Nanobody substitutions against a UPF0042 nucleotide-binding protein

How does a binder grip a surface where oily side chains, acidic side chains and backbone groups lie side by side? Covering the oily parts is favorable, but polar groups stripped of water need new partners. This site on a UPF0042 nucleotide-binding protein from Streptomycetaceae poses that problem.

Target: MSQPERRLCVISFGFLHAEPPIEADMIIDLRPLRDPHIDPALREMTARDQAVVDTVLRTPGIPEHITGAAFHAHRELTEGFDVTTAVGCSGGRHRAPVVAEHVAAAVREYGWPVDVIHRDLDKPVVNR

Starting nanobody: AVQLQASGGGFVQPGGSLRLSCAASGFTGGPRRMNWFRQAPGKEREFVSEINGTGGTTYYADSVKGRFTISRDNSKNTVYLQMNSLRAEDTATYYCAKAVPDLGSPTPRLYWGQGTQVTVSS

Co-folded model of the target and the binder:
């Protein structure tokens, strides 16, 4: 009889689109960190573009959030819980998807299966 | 849908005991950090106690340390607050809440349940 294998689900989202997923066990609010949207060249790009990825990863605080979120998930999974981590930025197109993918990669290195869902990556820009 | 149901309140004399329960439903894998708060009439809600997902780590407000004990039974998705040596100032509506840590904030996000009334009087 096999033991249940625990897993992480990482959900990226934009606060401008909707509230964080209610199922989240941990929230990473990236809005206080430097927004790459300030650069006009990046505004029409998304986390699928390497220039956005590189800019996000160079932002002070981002690597620490990735490491911290990955360690938190690892501890919870080790204690026998499935985990849902929600990563949010304003629009859900730049910072949150990049961070979500890197948190997932770090947790996979700990040896856990991880699903990633980008809730708002393909939604139109919201100017409210 | 996530639901939190607090129960077990009532009337008790000073020095008495009560046990509150908070049953949780709608959580995948069960609730993690859970809190008890209380609110006396005309006052703001105040923190009472917190327990982590396994029950291995607990925290208490100074005003209840040594008198209240938080515990959990994860097979029932239920968190308990054992309240001993009750005093008149413990009179309040008691609420349980799911606490979700937020790395971008010094305070967790709280999702509240319905409250249960505790009244301590002679």
């Amino acid at each position: 009889m096999s033991q249940p294998e625990r897993r992480l689900c990482v959900i990226s989202f934009g606060f401008l689109h909707a509230e964080p997923p209610i199922e989240a066990d941990m929230i990473i609010d990236l809005r206080p960190l430097r927004d790459p949207h300030i650069d006009p060249a990046l505004r029409e790009m998304t986390a699928r573009d390497q220039a956005v990825v590189d800019t996000v990863l160079r932002t002070p605080g981002i690597p620490e959030h990735i490491t911290g979120a990955a360690f938190h998930a690892h501890r919870e999974l080790t204690e026998g819980f499935d985990v849902t981590t929600a990563v949010g930025c304003s629009g859900g197109r730049h910072r949150a998807p990049v961070v979500a993918e890197h948190v997932a990669a770090a947790v996979r290195e700990y040896g856990w299966p991880v699903d990633v869902i980008h809730r708002d990556l393909d939604k139109p820009v919201v100017n409210r | 849908a996530v639901q939190l149901q607090a129960s077990g309140g009532g009337f008790v004399q000073p020095g008495g005991s009560l046990r509150l329960s908070c049953a949780a439903s709608g959580f995948t894998g069960g609730p993690r950090r859970m809190n008890w708060f209380r609110q006396a009439p005309g006052k703001e809600r105040e923190f009472v106690s917190e327990i982590n997902g396994t029950g291995g780590t607990t925290y208490y407000a100074d005003s209840v340390k040594g008198r209240f004990t938080i515990s959990r039974d994860n097979s029932k998705n239920t968190v308990y607050l054992q309240m001993n040596s009750l005093r008149a100032e413990d009179t309040a509506t008691y609420y349980c809440a799911k606490a979700v840590p937020d790395l971008g904030s010094p305070t967790p996000r709280l999702y509240w349940g319905q409250g249960t009334q505790v009244t301590v009087s002679s």

Every structure here is a computed model, and every binding outcome is a prediction rather than a measurement. Numbering is sequential along each chain, not by an antibody scheme. Residues belong to the nanobody unless marked as the target's, and CDR1 to CDR3 are its binding loops. Each candidate is compared with the working design, the best so far, and only an improvement is carried forward.

1. Problem: Do R to V at position 32, L to R at 103 and G to K at 104 weaken or strengthen predicted binding? Solution: They weaken it greatly, leaving no reliable pose. In the working design, R32 in CDR1 forms salt bridges with target D25 and E76, while L103 in CDR3 rests against target M26, I28, H65 and A69. Losing the bridges or placing charge on that largely nonpolar patch could be responsible.

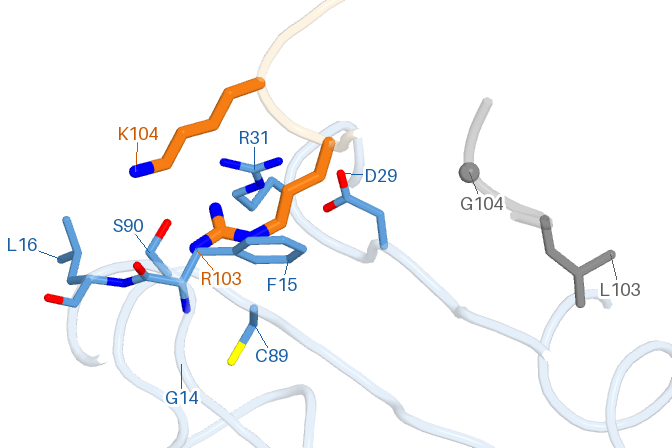
L to R at 103 and G to K at 104, overlaid on the earlier pose near target F15, D29 and R31, with old side chains gray, new ones orange and target residues blue. Throughout, dashed lines are the polar contacts of just the one model drawn; the text counts only contacts that most of the models share.

2. Problem: How is predicted binding affected by R to Y at position 32 and K to H at 98? Solution: Very negatively. The placement becomes uncertain. Tyrosine cannot replace R32's salt bridges, and histidine may be too short to repeat the hydrogen bond from K98, in CDR3, to the backbone of target A24.

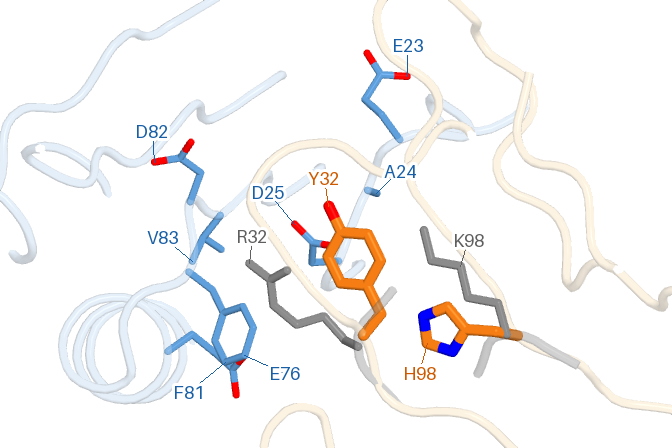
R to Y at 32 and K to H at 98, overlaid on the earlier pose near target A24, D25 and E76.

3. Problem: With R to K at position 32 and R to N at 109, is modeled binding tighter, looser or the same? Solution: Looser, with no dependable pose. Lysine keeps the charge but offers fewer hydrogen-bonding geometries, and asparagine may not reach target I27 as R109 does from CDR3.

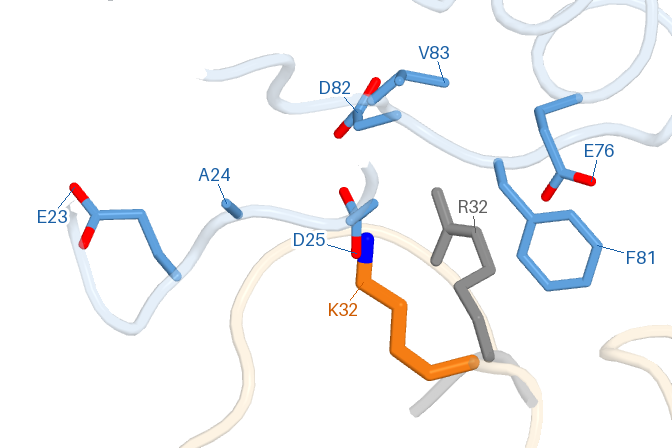
R to K at 32, overlaid on the earlier pose near target D25, E76 and F81.

4. Problem: Do R to K at position 32, T to V at 54 and D to E at 102 weaken or strengthen predicted binding? Solution: Neither; it is about steady. K32 retains contact with target D25, F81 and D82 but loses the bridge to target E76. V54 in CDR2 still meets target F81. E102 in CDR3 avoids D102's close approach to the negative target D29, perhaps offsetting the loss.

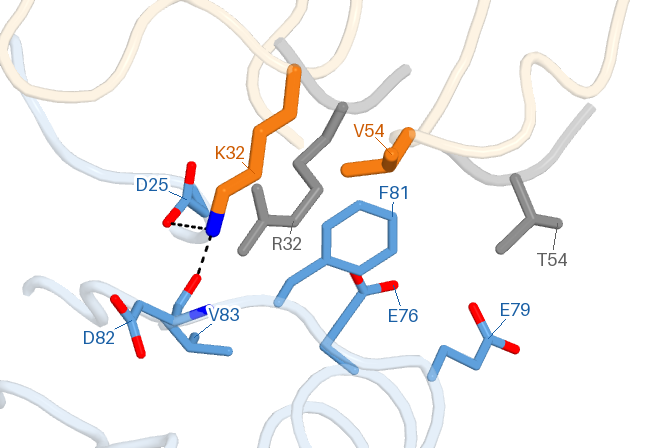
R to K at 32 and T to V at 54, beside target D25, E76 and F81.

5. Problem: How is computed binding affected by L to I at position 103, R to Q at 109 and Y to H at 111? Solution: Very negatively. These CDR3 substitutions alter side chains that cover target I28, I27 and I22, respectively. Poorer packing is plausible, but no trustworthy pose shows which matters.

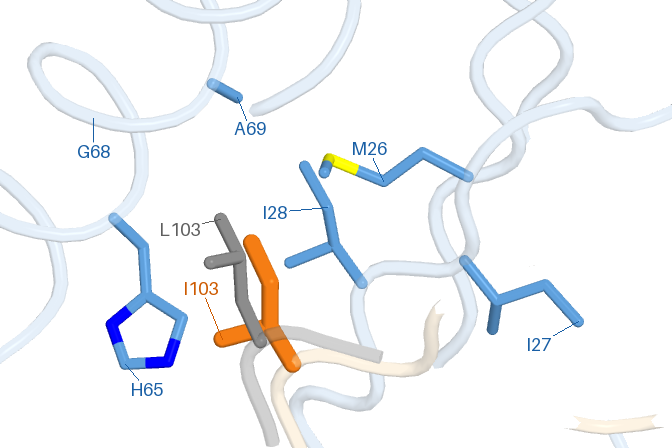
L to I at 103, beside target M26, I28 and H65.

6. Problem: What is the verdict on R to L at position 32 and R to H at 109: tighter, looser or the same? Solution: Predicted looser, with the placement unresolved. Leucine cannot pair with target D25 and E76, and histidine may cover target I27 less well.

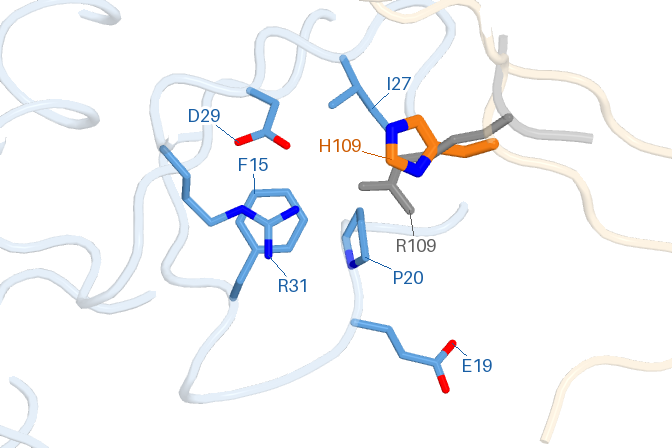
R to H at 109, beside target E19, P20 and I27.

7. Problem: Do P to I at position 31 and D to I at 102 weaken or strengthen predicted binding? Solution: They strengthen it, and both enter the working design. I102 gives target I27 a nonpolar neighbor and removes a negative charge near target D29. R109 gains a salt bridge with target E19 and no longer crowds the positive target R31. Position 31 in CDR1 makes no lasting contact either way, though it could affect loop shape.

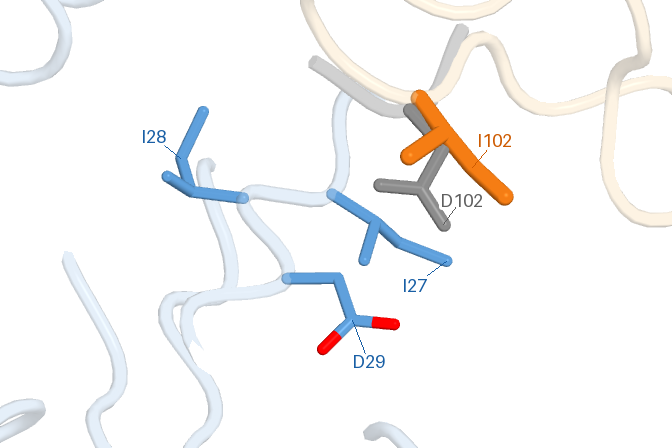
D to I at 102, beside target I27, I28 and D29.

8. Problem: How is modeled binding affected by G to T at position 53 and V to L at 100? Solution: Very negatively. V100 in CDR3 lies along target A24 through I27, and leucine loses the contact with target M26. Position 53 in CDR2 only grazes target F81 before and after. These small differences do not fully explain the large drop.

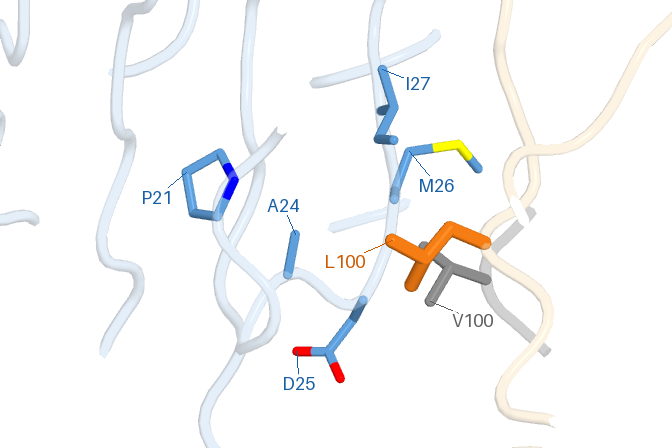
V to L at 100, beside target A24 through I27.

9. Problem: With I to V at position 102 and L to F at 103, is predicted binding tighter, looser or the same? Solution: About the same, so neither is kept. V102 still touches target I27. F103 loses target A69 but preserves the backbone hydrogen bond to target I27 and packing against target I28, H65 and G68, suggesting room for a ring.

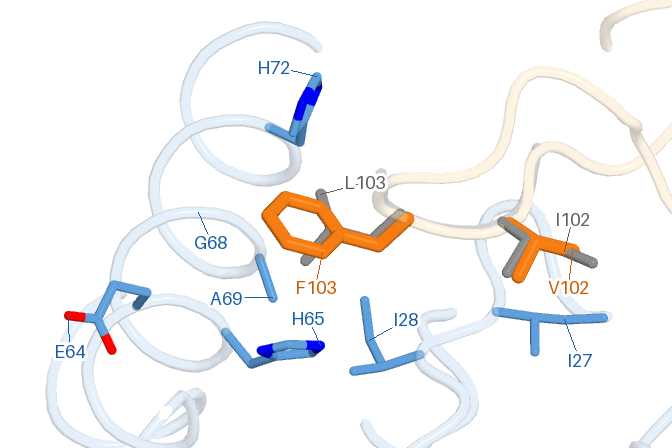
I to V at 102 and L to F at 103, beside target I27, I28 and H65.

10. Problem: Do R to H at position 32, I to H at 102 and Y to M at 111 weaken or strengthen computed binding? Solution: They weaken it sharply, and no convincing pose emerges. Mostly neutral histidine is probably a poor partner for target D25 and E76. Packing against target I27 and I22 may also suffer.

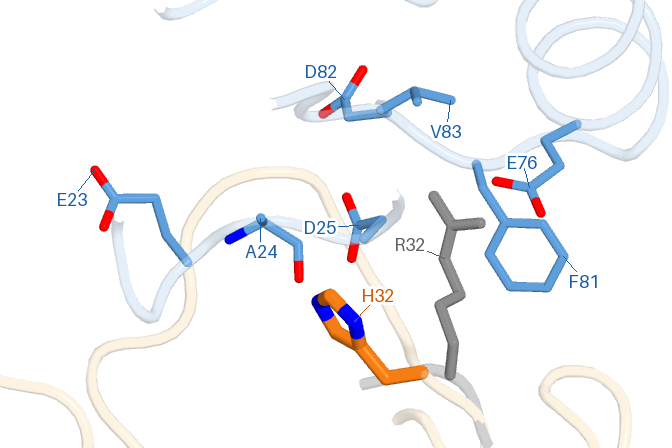
R to H at 32, overlaid on the earlier pose near target D25, E76 and F81.

11. Problem: How is predicted binding affected by T to I at position 54 and R to M at 109? Solution: Negatively. I54 still meets target F81, and M109 still lies against target P20 and I27. The salt bridge to target E19 disappears, a likely cost, although the two substitutions are not separated.

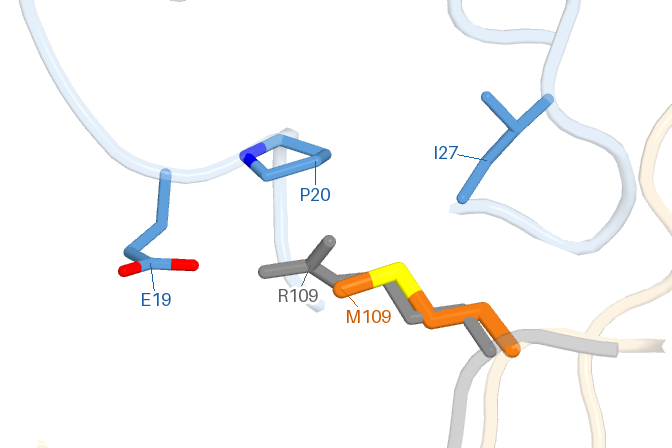
R to M at 109, beside target E19, P20 and I27.

12. Problem: What is the verdict on G to N at position 29, I to P at 31 and R to Y at 33: tighter, looser or the same? Solution: Predicted tighter, and all three CDR1 substitutions are kept, restoring the original proline. Where glycine has no stable contact, N29 hydrogen-bonds to target D25 and T84 and leans on target D82. This may outweigh L103's lost contact with target A69. Positions 31 and 33 have no steady target partners but could contribute indirectly.

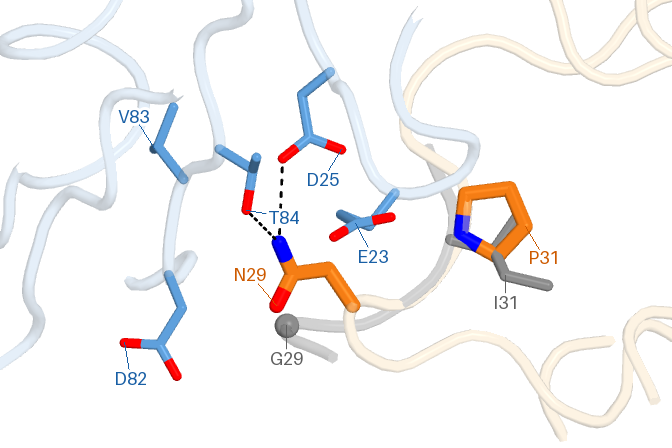
G to N at 29 and I to P at 31, with target D25, D82 and T84.

13. Problem: Do R to Y at position 32 and G to M at 53 weaken or strengthen modeled binding? Solution: They weaken it greatly. Neither new side chain holds on to the target, so R32's salt bridges, packing and hydrogen bond all vanish. K98 and V100 also lose target A24, suggesting that the disturbance spreads to CDR3.

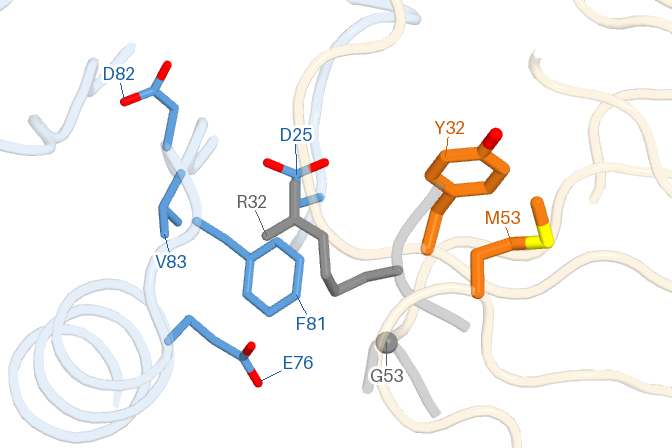
R to Y at 32 and G to M at 53, with target D25, E76 and F81.

14. Problem: How is predicted binding affected by N to M at position 29 and R to F at 109? Solution: Negatively. M29 gives up the hydrogen bonds to target D25 and T84, and F109 touches target E19 without pairing with its charge. New contacts elsewhere, including F27 against target I22, apparently do not compensate.

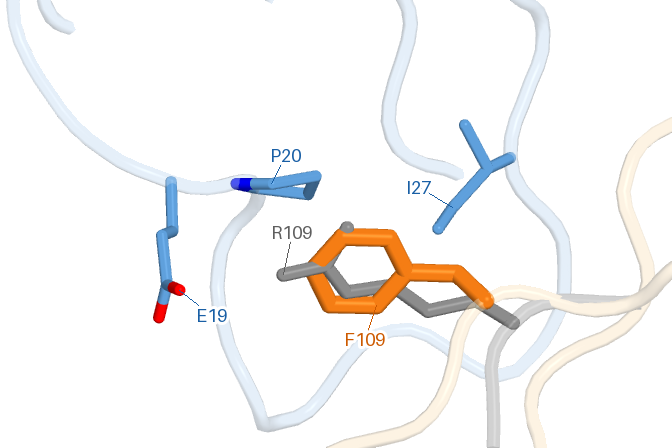
R to F at 109, beside target E19, P20 and I27.

15. Problem: With G to M at position 53 and K to N at 98, is computed binding tighter, looser or the same? Solution: Much looser. K98 donates hydrogen bonds to the backbone of target I22 and A24, which the shorter asparagine seemingly cannot reach. M53 adds bulk while merely brushing target F81, and may share the blame.

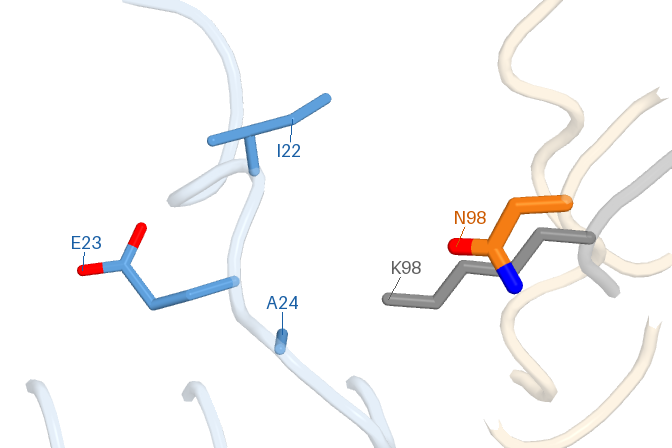
K to N at 98, with target I22, E23 and A24.

16. Problem: Do G to A at position 53, T to S at 54 and K to G at 98 weaken or strengthen predicted binding? Solution: They weaken it greatly. Glycine removes K98's bonds to the target backbone, and serine, lacking threonine's methyl group, loses target F81. Both losses probably matter.

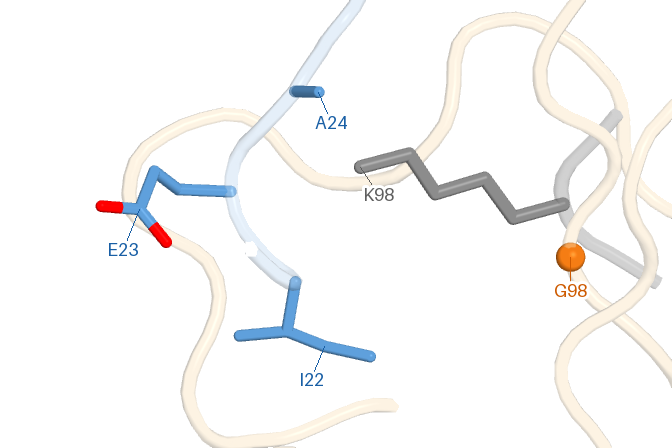
K to G at 98, with target I22, E23 and A24.

17. Problem: How is modeled binding affected by N to L at position 29, V to Y at 100 and L to A at 103? Solution: Very negatively, and the complex has no settled arrangement. Leucine cannot make N29's side-chain hydrogen bonds, tyrosine may crowd target A24 through I27, and alanine offers target I28 and H65 little surface.

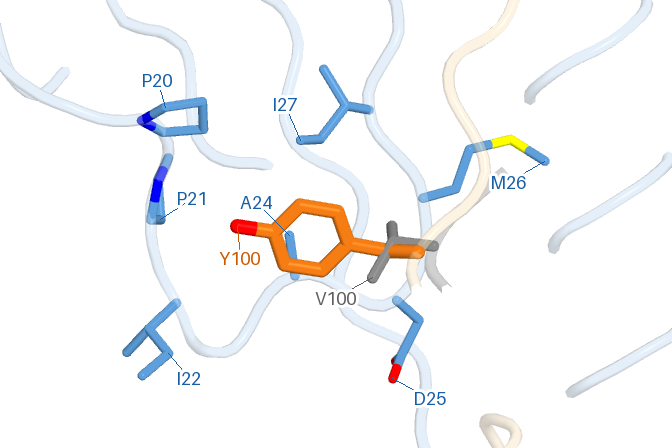
V to Y at 100, beside target A24 through I27.

18. Problem: What is the verdict on G to V at position 30 and L to Q at 103: tighter, looser or the same? Solution: Predicted tighter, and both are kept. G30 in CDR1 only skims target D25, whereas V30 packs against target F81. Q103 keeps the backbone bond to target I27 and contact with target I28 and G68, while adding hydrogen bonds to target H65's side chain and the backbone of target H65 and A69. Its amide appears to suit these polar groups, though either substitution could supply the gain.

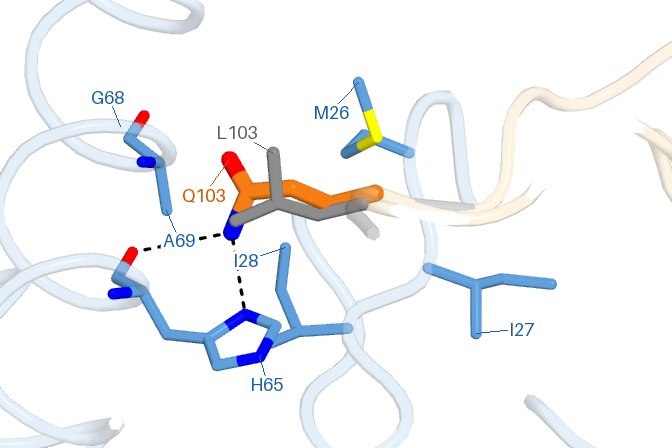
L to Q at 103, beside target I28, H65 and A69.

Candidate 18 is the best design overall and is predicted to bind far better than the start. It differs from the start in carrying N29, V30, Y33, I102 and Q103.

Final nanobody: AVQLQASGGGFVQPGGSLRLSCAASGFTNVPRYMNWFRQAPGKEREFVSEINGTGGTTYYADSVKGRFTISRDNSKNTVYLQMNSLRAEDTATYYCAKAVPIQGSPTPRLYWGQGTQVTVSS

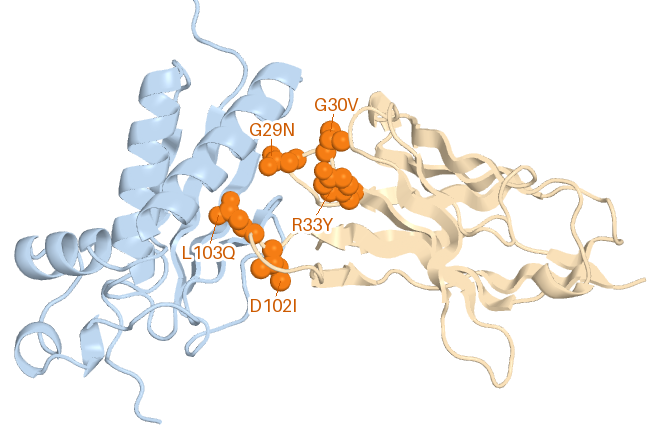
The whole final complex, with the target pale blue, the nanobody pale orange and side chains that differ from the start as orange spheres.

The predictions favor a CDR3 that pairs its backbone with target I27 through positions 101 and 103. Around that pairing, they favor compact valine at 100, nonpolar isoleucine or valine at 102, and glutamine at 103, which both packs and hydrogen-bonds against the target helix. Long, positive side chains serve the polar sites: R32 for target D25 and E76, K98 for the backbone of target I22 and A24, and R109 for target E19. N29 adds hydrogen bonds to target D25 and T84, V30 and T54 cover target F81, and Y111 and framework V2 cover target I22.

The predictions disfavor designs that remove the positive charge at 32, 98 or 109, enlarge 53 or 100, make 29 hydrophobic, or leave an acid close to target D29. Because every candidate combines substitutions, these preferences for individual positions remain inferences.